Q: Which surface of the target, the PTS sugar transporter subunit IIA from Thermophilibacter immobilis, does this nanobody cover?
Target: MVRFVVASHASLARGLVSAVELILGLQRDFAVVELLPGETNTELCAKVDATLGEANESDGTMVFCDLLGGSPFQAFAICSLGREDMRVVYGTNLGMLLEMTVLRNDGASLDEIASKVEEVGRAQIGVLVDQFDPLDDDDF
Starting nanobody: QVQLQESGGGLVQAGGSLRLSCAASGNISSLMIMGWYRQAPGKEREFVAGIIRGLTKYADSVKGRFTISRDNAKNTVYLQMNSLKPEDTAVYYCAAWLGGFSGGYWGQGTQVTVSS

Folding the sequences together gives this model.
């Protein structure tokens, strides 16, 4: 089973995981890494290294970061270089994490998850538009 | 689109030094991960060094001998290679990656040959 790590500024990652647990129940092979107020980059990198050192490398690790270019993203992204057992996604939203959790629990590989996560995540974003229009484009 | 051009390769004696440069052009972001990979004859391409902003990573085989750096004003990444060994002989490729389905970008490669 692919290990999931959720990484964020502040308590966002823990909040995302708590929502996953409410909707899907308790999850195994989840970890959280947060940049907390007052922490240095050195302290954050130590947490990243500890978290990655506990991973089962045979199944791989998918890292869900909150923000492109933020310190949690930078720390995980640099660690991912030169290895095939780790992939990093940024711009995580709850729908992305829920769908990938279902896919993982159904036995998906790291490569399969990585191939779908961006499209799935983007599909969770939109503005609700009024779809009630009995006339379509053909009436123009 | 990102275009990468390597330079600075050549022939050097063991124990010598070389500095590789990778000039990036096109739609560049300071958030891109940039780095160096190498491929020796008959072997697979392997990671050498990477950089994102101020964070760096090195392959174990080059730690302490190679240094990666980035000049954002020039959109250029450097690989300073010291204490070169014959085992460092390879084609060195610059790479840039932002993530997502856009994939990575590769340079054409520059040959480094270390003679004993």
């Amino acid at each position: 089973m692919v290990r999931f790590v959720v990484a964020s500024h502040a308590s966002l990652a823990r909040g995302l995981v708590s929502a996953v647990e409410l909707i899907l129940g308790l999850q195994r092979d989840f970890a959280v890494v947060e940049l907390l107020p007052g922490e240095t980059n050195t302290e954050l990198c130590a947490k990243v290294d500890a978290t990655l050192g506990e991973a089962n490398e045979s199944d791989g690790t998918m890292v869900f970061c909150d923000l492109l270019g933020g310190s949690p993203f930078q720390a995980f992204a640099i660690c991912s270089l030169g290895r095939e057992d780790m992939r990093v996604v940024y711009g995580t939203n709850l729908g992305m994490l829920l769908e990938m959790t279902v896919l993982r629990n159904d036995g998906a590989s790291l490569d399969e998850i990585a191939s779908k996560v961006e499209e799935v995540g983007r599909a969770q974003i939109g503005v609700l538009v009024d779809q009630f229009d009995p006339l379509d484009d053909d009436d123009f | 689109q990102v275009q990468l051009q390597e330079s600075g390769g050549g022939l050097v004696q063991a124990g010598g030094s070389l500095r590789l440069s990778c000039a990036a052009s096109g739609n560049i972001s300071s958030l891109m991960i940039m780095g160096w990979y190498r491929q020796a004859p008959g072997k697979e391409r392997e990671f050498v060094a990477g950089i994102i902003r101020g964070l760096t990573k090195y392959a174990d085989s080059v730690k302490g001998r190679f240094t990666i750096s980035r000049d954002n004003a020039k959109n250029t990444v450097y690989l300073q290679m010291n204490s070169l060994k014959p085992e460092d002989t390879a084609v060195y490729y610059c790479a840039a990656w932002l993530g997502g389905f856009s994939g990575g970008y590769w340079g054409q490669g520059t040959q480094v040959t270390v003679s004993s």

A: It covers a largely hydrophobic helix, including the target's Phe73, Gln74 and Ile78, and the flanking loops around Leu68 and Leu81. The nanobody meets it with CDR2, CDR1 and framework Phe47. All structures here are computed, and the binding outcomes are judged from them rather than measured. Numbering runs sequentially along each chain, and the parent at each step is the best design so far.

Q: What does aspartate in place of Gly50, in CDR2, do?

A: Predicted binding is reduced. Gly50 just brushes the target's Ile78 and Leu81, and the variant has no reliable pose. A charged side chain probably fits poorly against these hydrocarbon groups.

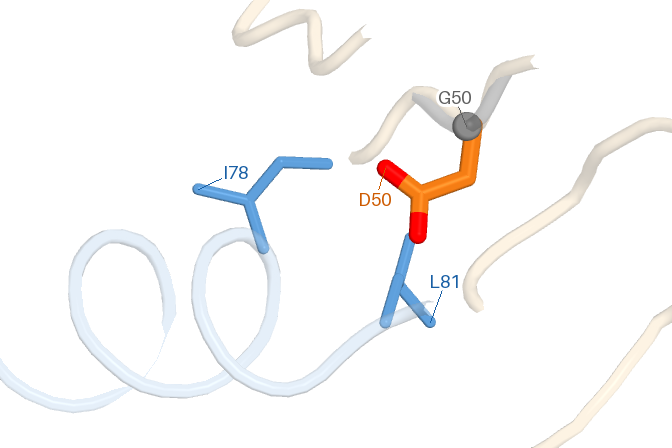
Aspartate in place of Gly50 (old residue gray, new orange), overlaid on the parent's pose near the target's Ile78 and Leu81 (blue). Dashes in these pictures mark polar contacts in a single prediction; some don't hold up in repeat predictions, and the text doesn't count them.

Q: And leucine in place of Lys57 in CDR2, with isoleucine in place of Leu98 in CDR3?

A: The pair ranks worse. Lys57 lies against the target's Ile78 and hydrogen-bonds to the backbone of Cys79 and Leu81, while Leu98 grazes Leu68 and Tyr90. The variant cannot be placed with confidence. Leucine's side chain cannot make those bonds, though either replacement could be responsible.

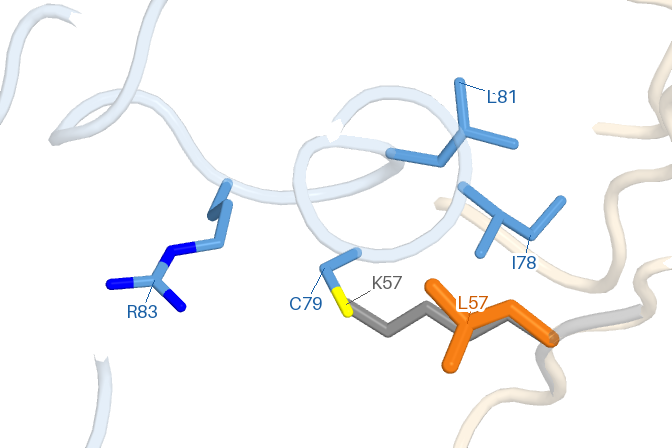
Leucine in place of Lys57, overlaid on the parent's pose near the target's Ile78, Cys79 and Leu81.

Q: What about phenylalanine in place of Lys57, with valine in place of Gly99 in CDR3?

A: This underperforms in silico, and its pose is uncertain. Phenylalanine also lacks lysine's hydrogen-bonding amine, and valine adds bulk where Gly99 skims the target's Tyr90. Either may matter.

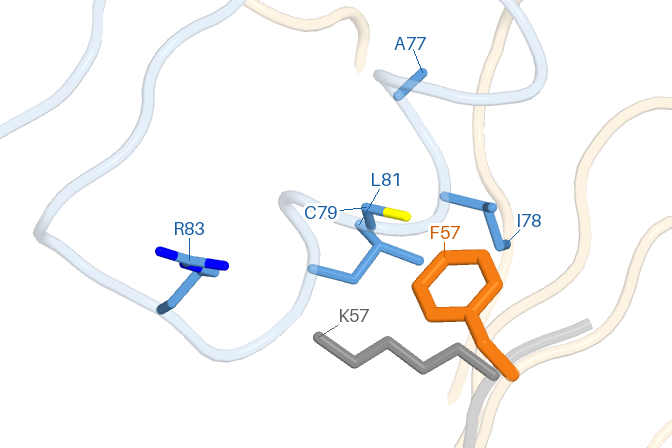
Phenylalanine in place of Lys57, overlaid on the parent's pose near the target's Ile78, Cys79 and Leu81.

Q: Asparagine in place of Gly50 and threonine in place of Arg53, both in CDR2?

A: The variant ranks worse, with no dependable pose. The parent's Arg53 rests on the target's Gln74 and hydrogen-bonds to the Gly69 backbone. Asparagine is uncharged, so size or polarity may be the trouble at position 50, but threonine's share is unknown.

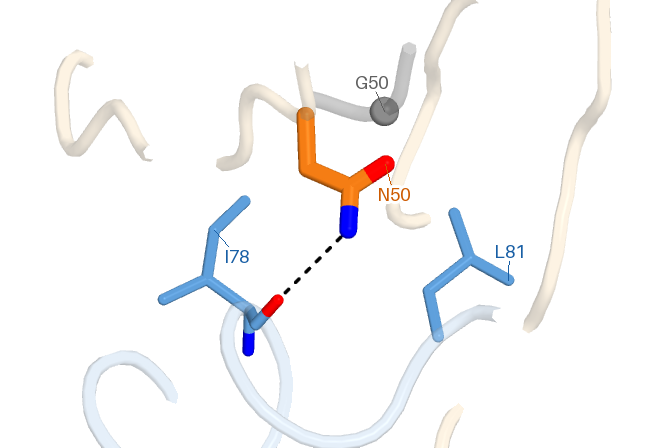
Asparagine in place of Gly50, near the target's Ile78 and Leu81.

Q: How does glycine in place of Leu31 in CDR1 fare, with leucine in place of Gly100 in CDR3?

A: Predicted binding is essentially unchanged, so the parent stays. Position 31 trades its contact with the target's Leu68 for faint ones with Gly69 and Phe73. Leu100 grazes Val88, Val89, Ala114 and Val117, where glycine had no steady partner, and Arg53 loses its bond to Gly69. Gains and losses may cancel.

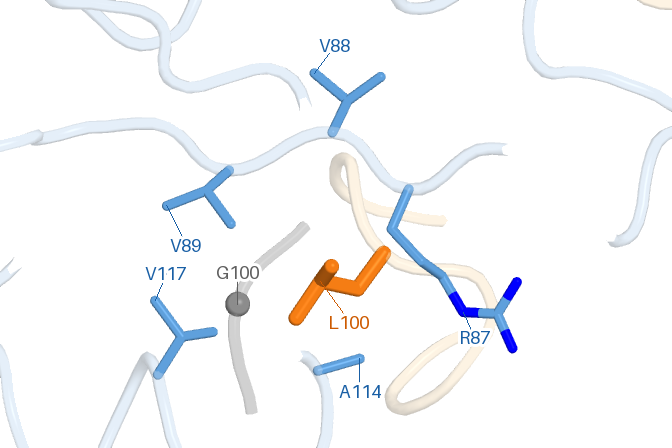
Leucine in place of Gly100, with the parent overlaid on the new pose, near the target's Val88, Val89, Ala114 and Val117.

Q: Valine in place of Ile28 in CDR1, and alanine in place of Gly104 in CDR3?

A: Together they outperform the parent in silico and are carried forward. Neither position touches the target steadily before or after, so the contacts do not explain the gain. Arg53's bond to the target's Gly69 disappears, suggesting it is dispensable.

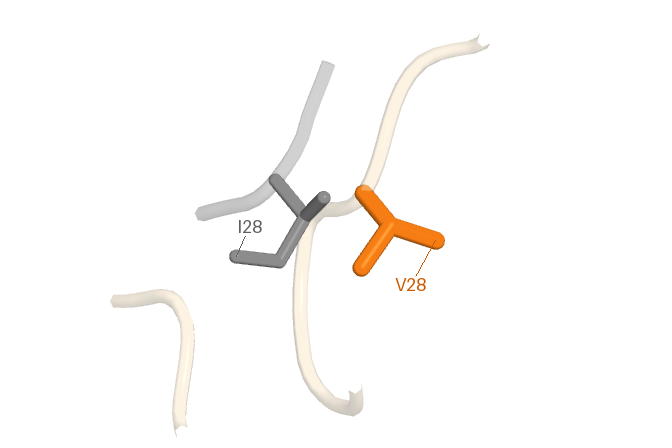
Valine in place of Ile28, with no target residue close enough to draw.

Q: What follows from tyrosine in place of Ile33 in CDR1 and isoleucine in place of Leu55 in CDR2?

A: Predicted binding is sharply reduced. In the parent, Ile33 meets the target's Leu81, and Leu55 nestles among Cys45, Gln74, Ala75 and Ile78. No convincing pose emerges for the variant. Tyrosine may be too bulky, or isoleucine, which branches nearer the backbone, may fit leucine's niche badly.

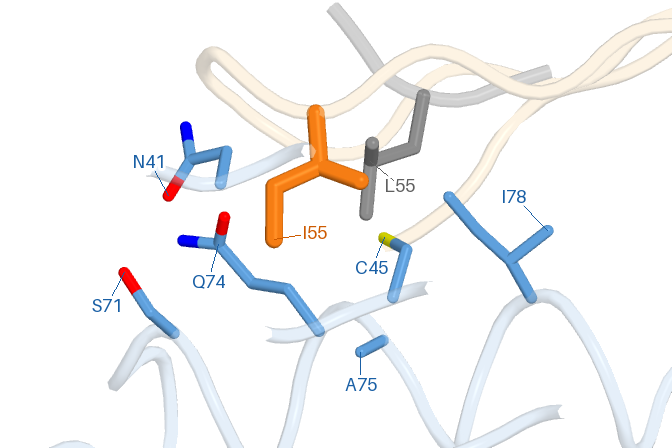
Isoleucine in place of Leu55, among the target's Cys45, Gln74, Ala75 and Ile78.

Q: Methionine in place of both Lys57 and CDR3's Phe101?

A: That ranks far worse and leaves the pose unresolved. Phe101 lies against the target's Glu118 in the parent. Methionine approaches lysine's length but lacks its amine, so the bonds to the Cys79 and Leu81 backbone are again a plausible loss, although the replacements cannot be separated.

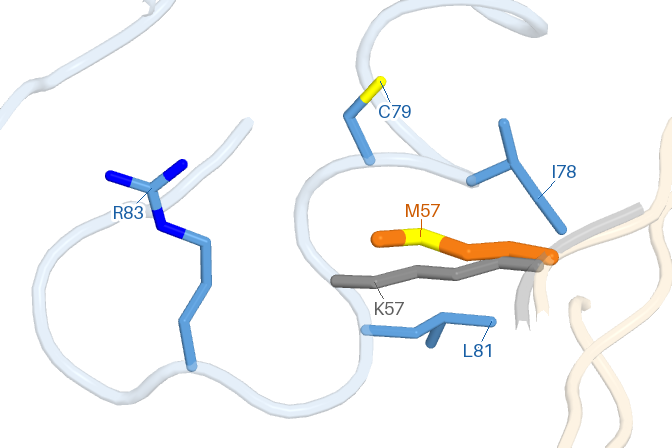
Methionine in place of Lys57, near the target's Ile78, Cys79 and Leu81.

Q: And isoleucine in place of Met32 in CDR1, alone?

A: Predicted binding is improved, and this becomes the parent. Methionine has no consistent target contact, whereas isoleucine settles against the target's Leu68. A compact, less flexible hydrophobic side chain seems to suit that loop.

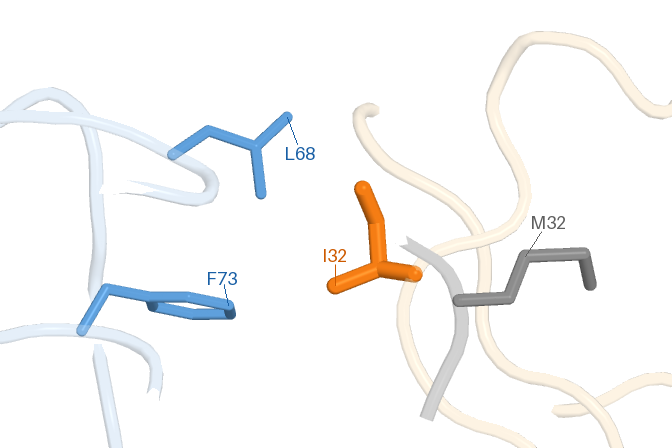
Isoleucine in place of Met32, beside the target's Leu68 and Phe73.

Q: Valine in place of both Leu55 and Thr56, in CDR2?

A: The design underperforms badly in silico, without a trustworthy pose. The parent's Leu55 reaches the target's Cys45, Gln74 and Ile78, while Thr56 only brushes Ile78. Valine, like isoleucine, branches early, which hints that leucine's shape matters, though losing Thr56's hydroxyl could contribute.

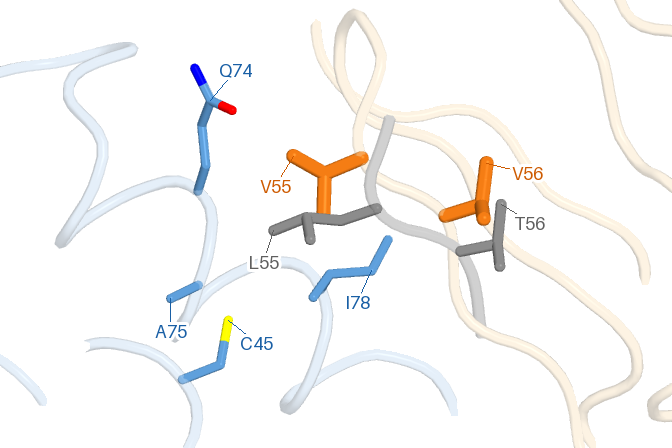
Valines in place of Leu55 and Thr56, near the target's Cys45, Gln74, Ala75 and Ile78.

Q: What about tyrosine in place of Ile52 in CDR2, with leucine in place of Gly100?

A: It ranks far worse, and its placement is unclear. Ile52 sits against the target's Gln74 and Ile78, where a large ring may not fit. Leu100 was tolerated in an earlier combination, but this parent's Gly100 makes a backbone hydrogen bond to Tyr90, so both replacements are suspects.

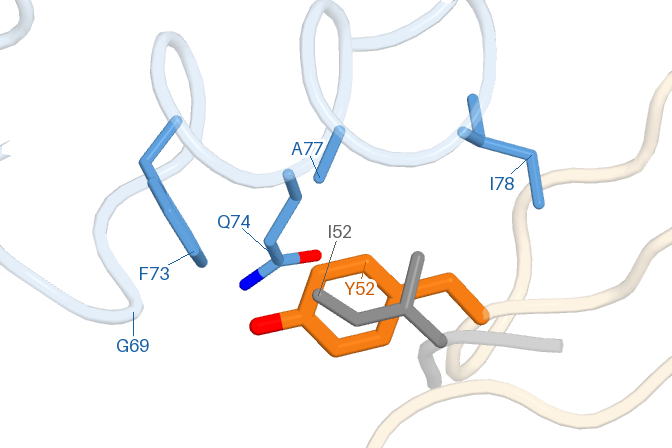
Tyrosine in place of Ile52, near the target's Phe73, Gln74 and Ile78.

Q: Lysine in place of Ile52, by itself?

A: Predicted binding is greatly reduced, and no firm pose remains. Here the loss belongs to position 52. Lysine, like tyrosine, is longer and more polar than isoleucine, so the target's Gln74 and Ile78 appear to favor a compact nonpolar partner.

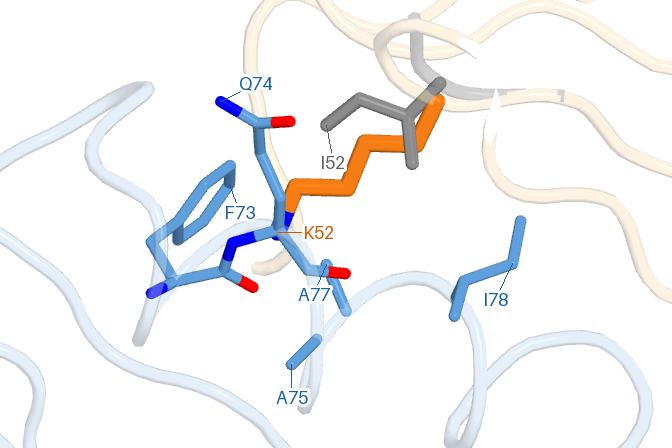
Lysine in place of Ile52, overlaid on the parent's pose near the target's Phe73, Gln74 and Ile78.

Q: Tryptophan in place of Ile32, with valine in place of Gly99?

A: This ranks far worse. Position 32 switches from the target's Leu68 to Phe73. Val99 presses on Leu68, which glycine only skimmed along with Tyr90, and the nanobody's Trp97 gains contact with Leu81. The new contacts do not account for the drop, though the added bulk may disturb the fit.

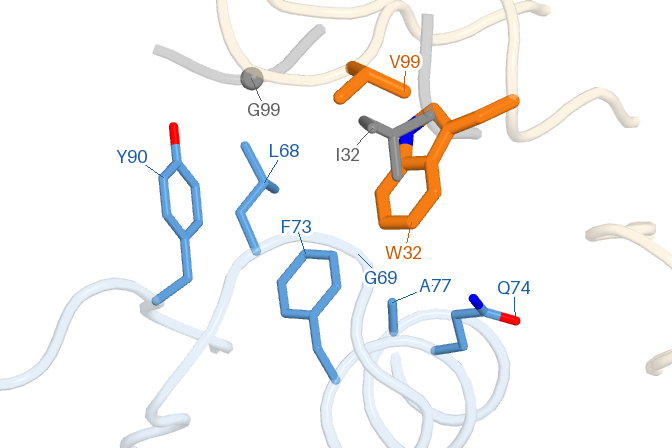
Tryptophan in place of Ile32 and valine in place of Gly99, near the target's Leu68, Phe73 and Tyr90.

Q: Glycine in place of Arg53, with alanine in place of Gly99?

A: The pair outperforms the parent in silico and is kept. Position 53 goes from resting on the target's Gln74 to grazing it, Ala99 retains glycine's light touch on Leu68 and Tyr90, and Trp97 gains contact with Leu81. Shedding arginine may let the loops settle, but neither replacement can be credited alone. The Trp97 contact also appeared in the previous step, so it guarantees nothing.

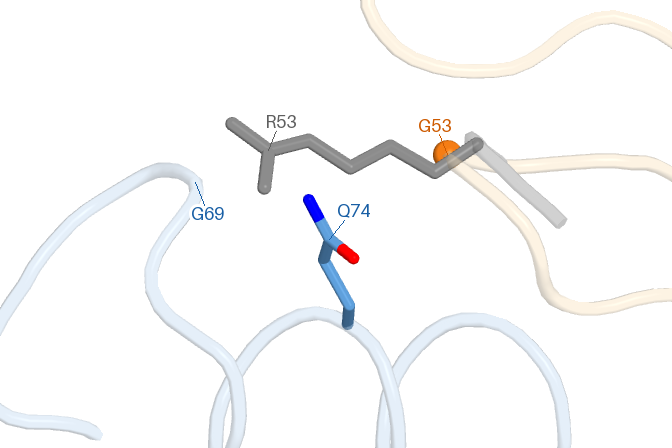
Glycine in place of Arg53, near the target's Gly69 and Gln74.

Q: Isoleucine in place of Leu31, and arginine in place of Ser102 in CDR3?

A: The ranking is about level, and the parent stays. Neither position has a lasting target contact before or after, which probably explains the tolerance.

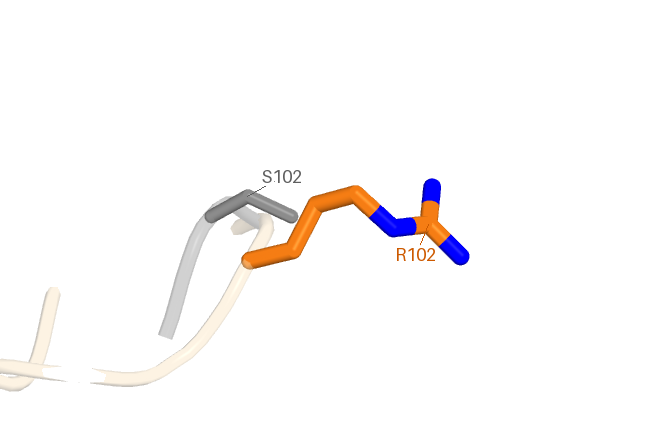
Arginine in place of Ser102, with no target residue close enough to draw.

Q: Which design is best overall?

A: The one carrying Val28, Ile32, Gly53, Ala99 and Ala104. It ranks far better than the start, and its predicted interface is moderately confident.
Its sequence: QVQLQESGGGLVQAGGSLRLSCAASGNVSSLIIMGWYRQAPGKEREFVAGIIGGLTKYADSVKGRFTISRDNAKNTVYLQMNSLKPEDTAVYYCAAWLAGFSGAYWGQGTQVTVSS

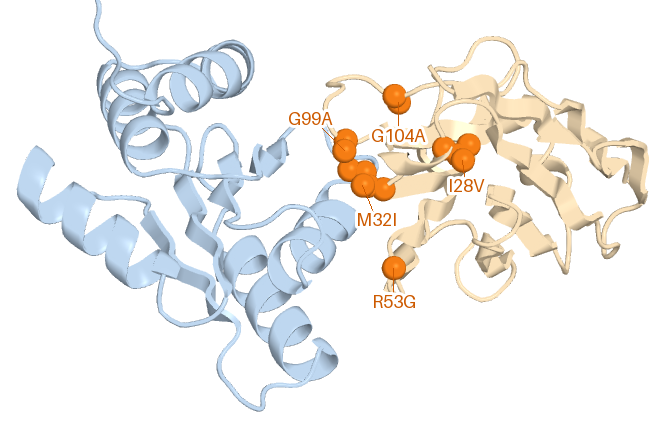
The final complex, with the target pale blue, the nanobody pale orange and side chains that differ from the start as orange spheres.

Q: What does this target want from a binder?

A: The predictions favor closely fitted hydrophobic side chains: Ile32 against the target's Leu68 and Phe73, Ile52 against Phe73, Gln74 and Ile78, and Leu55 in the niche between Cys45 and that helix. The nanobody's Ile33, Phe47 and Trp97 gather around the target's Leu81. Hydrogen bonds run from Lys57 to the target's Cys79 and Leu81 backbone, and from the Gly100 backbone to Tyr90. Small residues appear to suit positions 50, 53 and 99.

The clearest things to avoid are aspartate at 50 and lysine at 52. Nonpolar replacements for Lys57, early branching at 55, large rings at 32, 33 or 52, and valine at 99 are also disfavored, though each appears only alongside another replacement.